Side-chain swaps in a minibinder against ribosomal protein bS16

Target, small ribosomal subunit protein bS16 from Anaeromyxobacter dehalogenans: MAVVLRLSRAGTHKAPFYHVVATDSRNARDGKYLEDVGIYDPTKRPERIELKVERIEHWLKAGAKPSQTVAMILKRAAKAAAPAAPKA

Starting design, a 72-residue minibinder: GDPRLDWAKMSPQDQEDLIDLFIDTVDYLLDNPGNESARELVEFIVAEFRRNGVPEYDPEVRRYMEEFERLQ

In silico complex, binder last:
């Protein structure tokens, strides 16, 4: 079984809204998935990215491959999440 | 910055997901042309589609890229 992280379309052509899901790479585009690990809404200002980071890390450590679209979203989320600088 | 996209290395499912995101967001912008976050996403995707030659062999992508150009 090869697991991928990909977008799952939840919105419409006039109201884009997506889930990030872990799914078996053999599943159909709109088929079943193993776990919902976040959302992406490109229409908010700024764009809304809400990720279950611990679940995503679990899947990545288990060998899941993020799609290039998801990799873009993960990189944007990491950039936006620059915290107040905690003391080391 | 945003990662570079390598269209030839994307699975058909990955390609389909990016096209859906692009088309849905362009359709949104037709009714909401002032949304800068959506516009910036589409600008990124358009630049990557052009760099990878996608409109040369995908007429639906080309048509939506032309729709977006009309919004500019």
């Amino acid at each position: 079984m090869a697991v991928v992280l990909r977008l799952s379309r939840a919105g419409t052509h006039k109201a884009p809204f997506y889930h990030v899901v872990a799914t078996d790479s053999r599943n159909a585009r709109d088929g079943k998935y193993l776990e919902d690990v976040g959302i992406y809404d490109p229409t908010k200002r700024p764009e809304r990215i809400e990720l279950k980071v611990e679940r995503i890390e679990h899947w990545l450590k288990a060998g899941a491959k993020p799609s290039q679209t998801v990799a873009m979203i993960l990189k944007r989320a990491a950039k936006a999440a620059a915290p107040a600088a905690p003391k080391a | 910055g945003d990662p570079r996209l390598d269209w030839a290395k994307m699975s058909p499912q990955d390609q389909e997901d990016l096209i859906d995101l692009f088309i849905d967001t362009v359709d949104y912008l037709l009714d909401n042309p002032g949304n800068e976050s959506a516009r910036e996403l589409v600008e990124f995707i358009v630049a990557e589609f052009r760099r990878n030659g996608v409109p040369e062999y995908d007429p639906e992508v080309r048509r939506y890229m032309e729709e977006f150009e009309r919004l500019q």

The site combined basic target residues (Arg6, Arg9, Lys14, Arg29), nonpolar surface (Tyr18, Tyr40, Pro42, Met72) and a loop running through Arg45. The binder's first helix presented acidic side chains to the basic residues, its second helix lay against the loop and Met72, and its N-terminal loop followed the target helix bearing Gln68 and Arg76. All structures and effects on binding described here were computed, and none was measured in a laboratory.

Our model estimated that the first candidate, D17E, boosted binding. In the binder's first helix, Asp17 had formed a salt bridge with target Arg6. Glu17 instead rested against target Arg6 and Leu7 and hydrogen-bonded to the Leu7 backbone, Ser67 and Thr69. The extra methylene probably let the carboxylate reach polar groups that aspartate could not. The swap was kept.

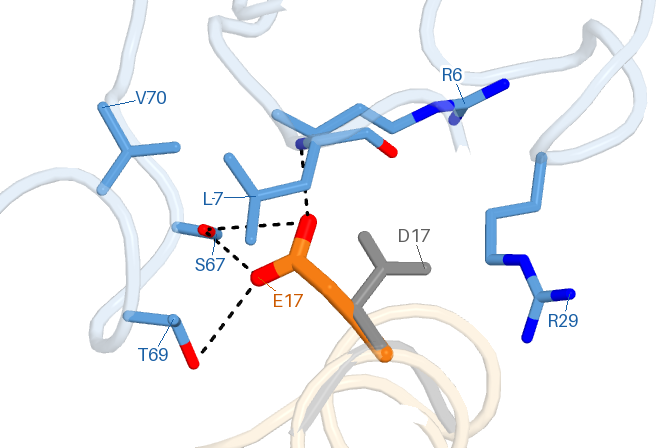
D17E near target Arg6, Leu7, Ser67 and Thr69, with the old side chain in gray, the new one in orange and target residues in blue. Here and below, any dashes link polar atoms that lie close in one sampled model; a bond that most other predictions lack is treated as absent in the text.

When S37H was applied to the best design so far, binding was predicted to go down. Ser37, in the binder's second helix, had hydrogen-bonded to the backbone of target Lys44. Histidine gave up that bond and lay against target Arg45 and Pro46, while binder Leu41 lost its packing with target Tyr40 and Pro42. The larger ring may have kept the helix from seating closely, and serine was retained.

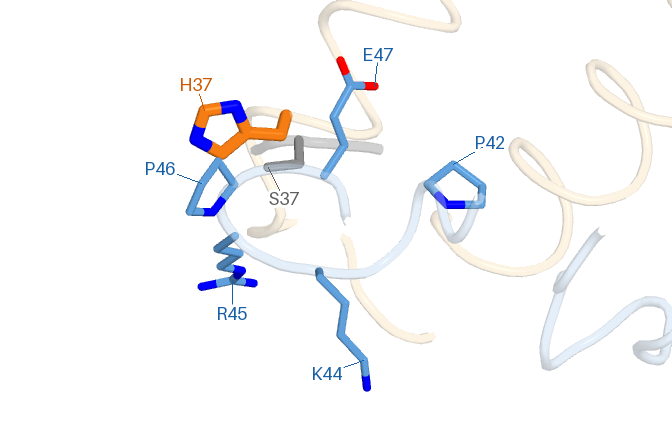
S37H beside target Pro42, Lys44, Arg45, Pro46 and Glu47.

With D14E, predicted target engagement improved relative to the best design so far. Asp14, in the binder's first helix, had touched target Ser67. Glu14 preserved that contact and added a hydrogen bond to the backbone of target Gln68, suggesting that greater reach again brought a carboxylate to a backbone amide. D14E was carried forward with D17E.

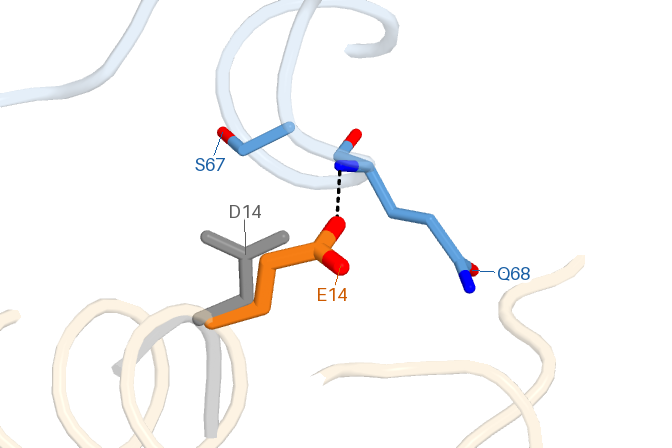
D14E beside target Ser67 and Gln68.

Our model estimated that L41R diminished binding. Leu41, in the binder's second helix, had nestled against target Tyr40, Pro42 and Met72. Arginine still touched Met72, hydrogen-bonded to Tyr40 and formed a salt bridge with target Glu47, but it also put a positive charge near target Arg76. The new polar contacts apparently did not repay the repulsion and lost nonpolar packing, and the swap was dropped.

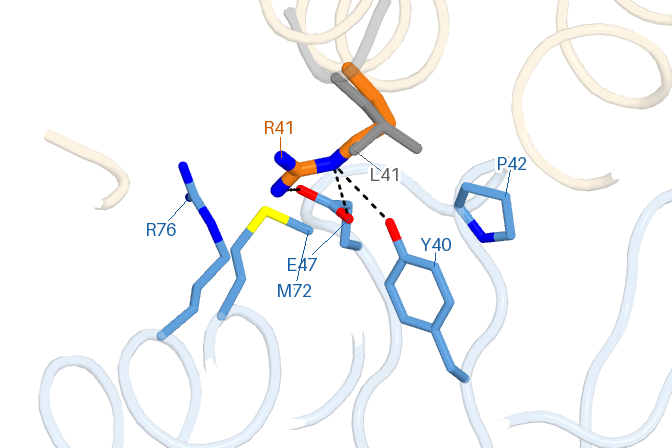
L41R among target Tyr40, Pro42, Glu47, Met72 and Arg76.

When N35T was introduced, binding was expected to fall. Asn35, in the loop between the binder's first two helices, had hydrogen-bonded to the backbone of target Thr43 and leaned on target Arg45. Threonine reversed those roles, touching Thr43 and bonding to Arg45. Although binder Ser37 gained a bond to the backbone of target Pro42, the original arrangement seemed to suit this loop better. Asparagine stayed.

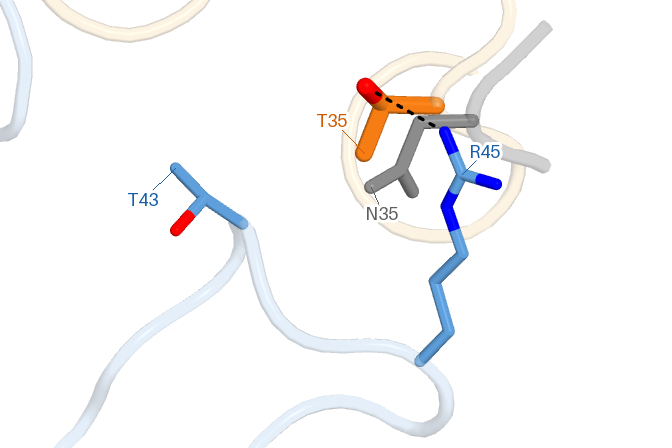
N35T beside target Thr43 and Arg45.

With L5N, modelled engagement was greatly reduced. Leu5, in the binder's N-terminal loop, had rested on target Gln68, whereas asparagine found no lasting partner. Binder Gly1, Asp2 and Pro3 also lost contacts with target Lys75, Arg76 and Met72, respectively. The leucine therefore probably helped to position the whole segment, and it was retained.

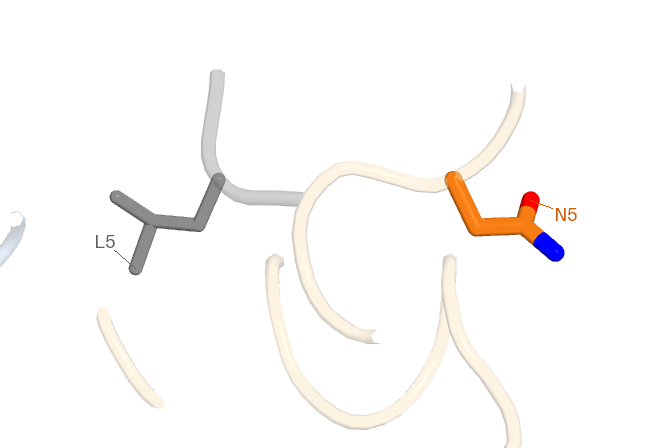
L5N, with the old binder laid onto the new pose and no target residue close enough to be drawn.

Our model estimated that P3F+E17D weakened binding. In the binder's N-terminal loop, Phe3 kept proline's contacts with target Met72 and Lys75 and extended to Gln68 and Ala71. Binder Asp17 recovered its salt bridge with target Arg6 but surrendered the hydrogen bonds to Leu7, Ser67 and Thr69. Given the first candidate, the reversion was a plausible cause, although this pair did not separate the two effects. The candidate was set aside.

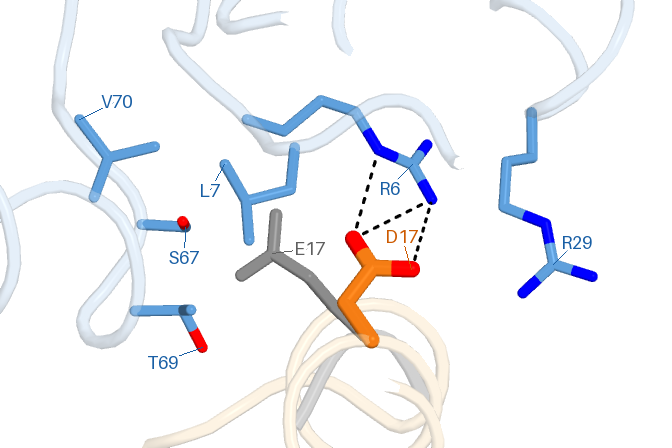
E17D near target Arg6, Leu7, Ser67 and Thr69.

When L41K was applied, binding was predicted to drop sharply. Lysine formed a salt bridge with target Glu47 but sat near the like charge of Arg76 and lost leucine's packing against Tyr40, Pro42 and Met72. Unlike arginine, it did not even keep the Met72 contact, which may explain the larger penalty. Leucine remained in place.

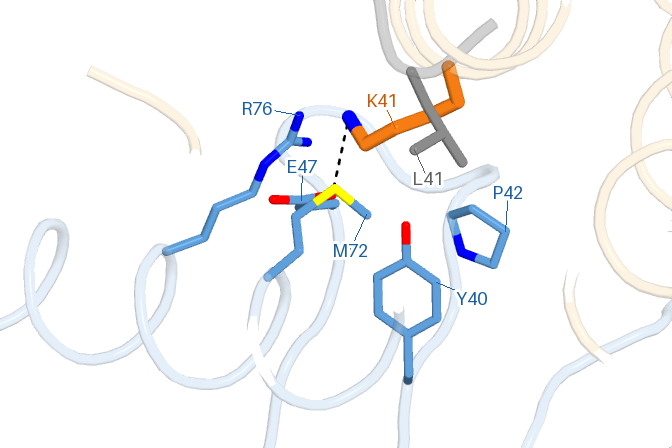
L41K among target Tyr40, Pro42, Glu47, Met72 and Arg76.

With S37E, computed engagement fell far below that of the best design so far. Glutamate exchanged serine's bond to the target Lys44 backbone for one to the Glu47 backbone and touched Pro46. Binder Leu41 lost contact with target Tyr40, and binder Glu17 lost its bond to target Thr69. As with histidine, a larger side chain seemed to disturb nearby packing, and placing an acid near target Glu47 may have added to the cost. The swap was discarded.

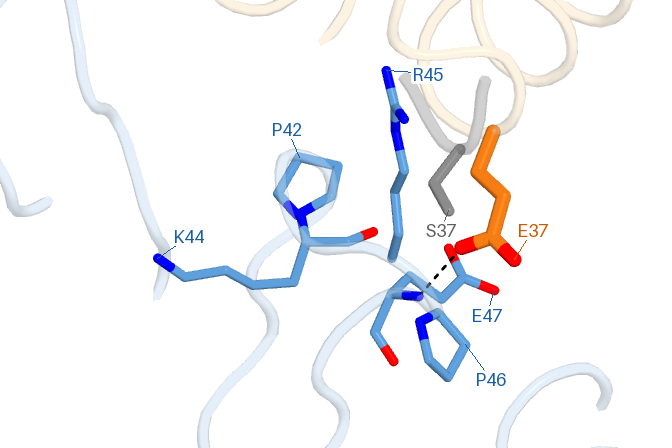
S37E beside target Pro42, Lys44, Arg45, Pro46 and Glu47.

Our model estimated that P3F+S37P left binding about the same. Binder Phe3 again spread over target Gln68, Ala71, Met72 and Lys75, while binder Pro37, lacking a hydroxyl, lost the bond to target Lys44 and rested on Arg45. A gain at one position may have offset a loss at the other, or both may have been small. The best design so far was unchanged.

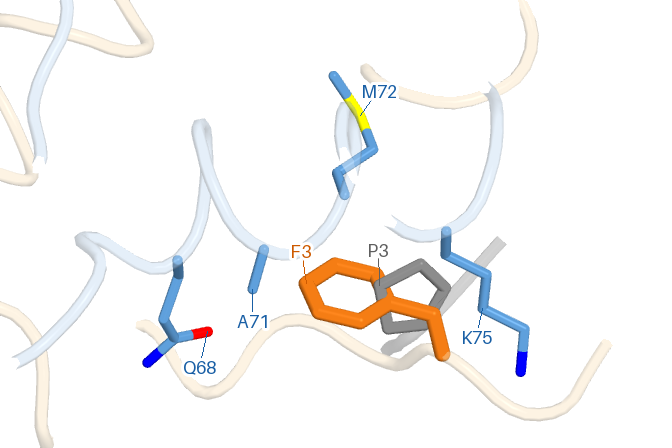
P3F against target Gln68, Ala71, Met72 and Lys75.

When P3L+K9P was introduced, binding was expected to fall steeply. Binder Leu3 only grazed target Lys75 and no longer met Met72, and binder Pro9 lost lysine's faint contact with target Gln68. Binder Gly1 and Asp2 also released target Lys75 and Arg76. Removing one proline and adding another may have reshaped the N-terminal loop, but neither swap could be blamed alone. Both were dropped.

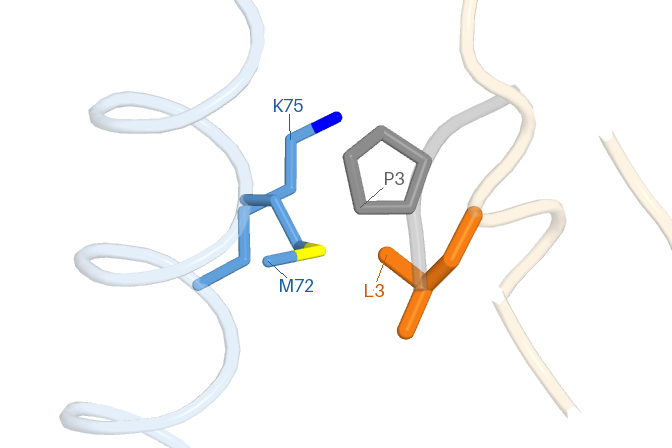
P3L beside target Met72 and Lys75.

With D31N, predicted engagement was comparable to that of the best design so far. Asp31, at the end of the binder's first helix, had formed a salt bridge with target Lys14, and the neutral amide made no persistent contact. That ion pair apparently contributed little, as is common when water competes for the charges. The swap was not adopted.

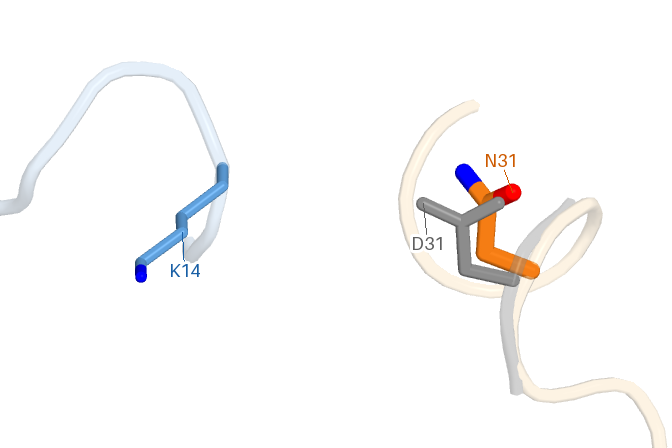
D31N near target Lys14.

Our model estimated that L41F greatly diminished binding. Phenylalanine still touched target Pro42 and Met72 but no longer Tyr40, and binder Tyr28 and Asn35 lost packing with target Pro16 and Arg45, respectively. Being nonpolar was evidently insufficient, perhaps because the rigid ring did not fit the space that leucine filled. The candidate was set aside.

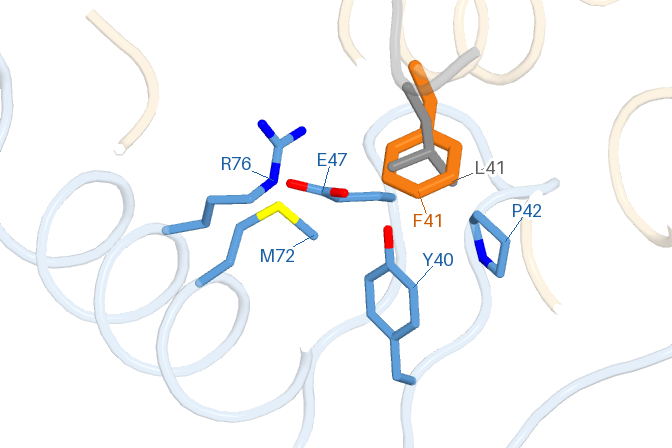
L41F among target Tyr40, Pro42, Glu47, Met72 and Arg76.

When L41V was applied, binding was predicted to go down. The shorter valine merely brushed target Tyr40, Pro42, Glu47 and Arg76 and lost Met72. Together with the charged and aromatic replacements, this suggested that the patch favored leucine's particular length and shape as well as its nonpolar character. Leucine was kept.

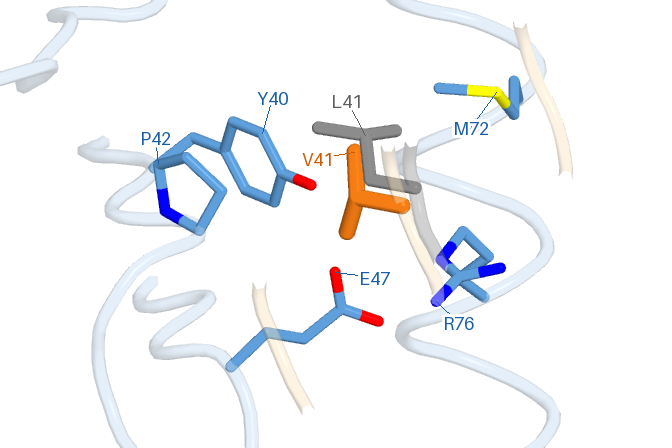
L41V among target Tyr40, Pro42, Glu47, Met72 and Arg76.

With D6R, modelled engagement stayed about level. This binder loop residue hydrogen-bonded to target Gln68 through its own backbone both before and after the swap, which probably explained why a charge reversal was tolerated. Binder Asp2 lost its salt bridge and binder Glu17 some of its contacts, while binder Leu5 and Asp24 gained packing with target Met72 and Arg9. The swap was not carried forward.

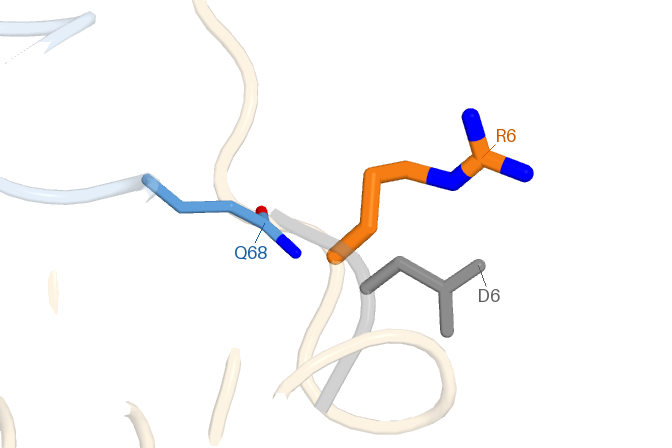
D6R beside target Gln68.

Our model estimated that P3F+E67A boosted binding. Where binder Pro3 had touched target Met72 and Lys75, Phe3 covered Gln68, Ala71 and Met72. Position 67, in the binder's third helix, had no stable target contact as either glutamate or alanine, so contacts did not explain any part it played. Binder Glu17 gained packing with target Thr69, and binder Asp2 lost its bridge to target Arg76. The broader aromatic surface was a plausible contributor, but neither swap was tested alone. Both were kept.

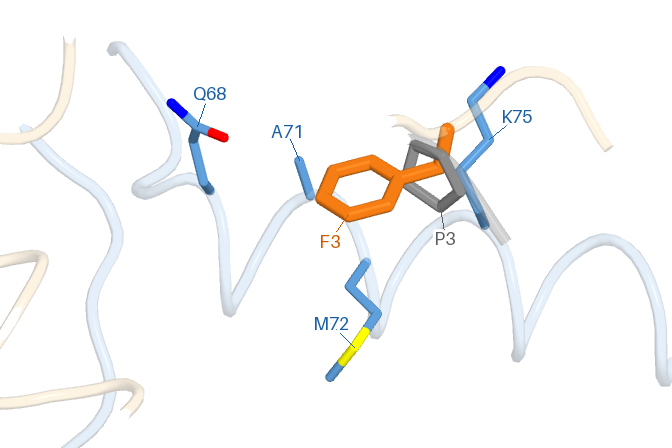
P3F against target Gln68, Ala71, Met72 and Lys75.

The best design overall carried P3F+D14E+E17 substitution D17E+E67A, had a confidently modelled interface and was predicted to bind far better than the starting design.

Final sequence: GDFRLDWAKMSPQEQEELIDLFIDTVDYLLDNPGNESARELVEFIVAEFRRNGVPEYDPEVRRYMEAFERLQ

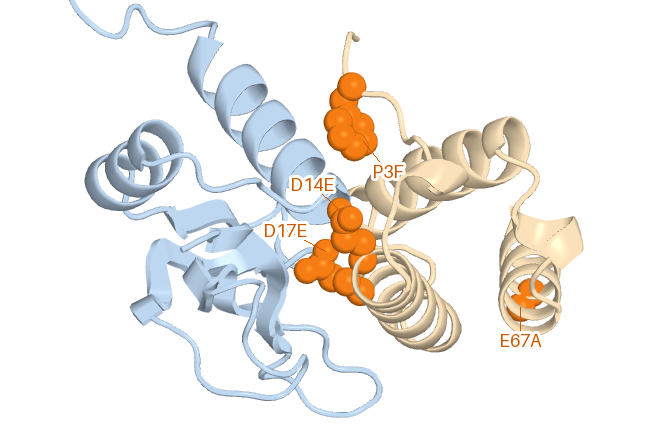
The whole final complex, with the target in pale blue, the binder in pale orange and the side chains that differ from the start as orange spheres.

Overall, the predictions favored an acidic first helix with enough reach to meet the target's backbone. Glutamate outperformed aspartate at binder positions 14 and 17, bonding to the backbones of target Gln68 and Leu7, respectively. In the second helix they favored leucine at 41, against target Tyr40, Pro42 and Met72, and a small residue such as serine at 37, with binder Asn35 also holding the backbone of the adjacent target loop. In the binder's N-terminal loop they favored Leu5 and, at least alongside E67A, Phe3. Binder Glu16, Leu21, Asp24, Tyr28 and Phe44 made contacts in both the starting and final designs but were never varied, whereas positions 6 and 31 tolerated the swaps tried. The predictions disfavored basic, aromatic or shorter side chains at 41, histidine or glutamate at 37, threonine at 35, asparagine at 5 and the pair P3L+K9P. They also argued against trading well-fitted nonpolar packing for a new salt bridge beside a like charge.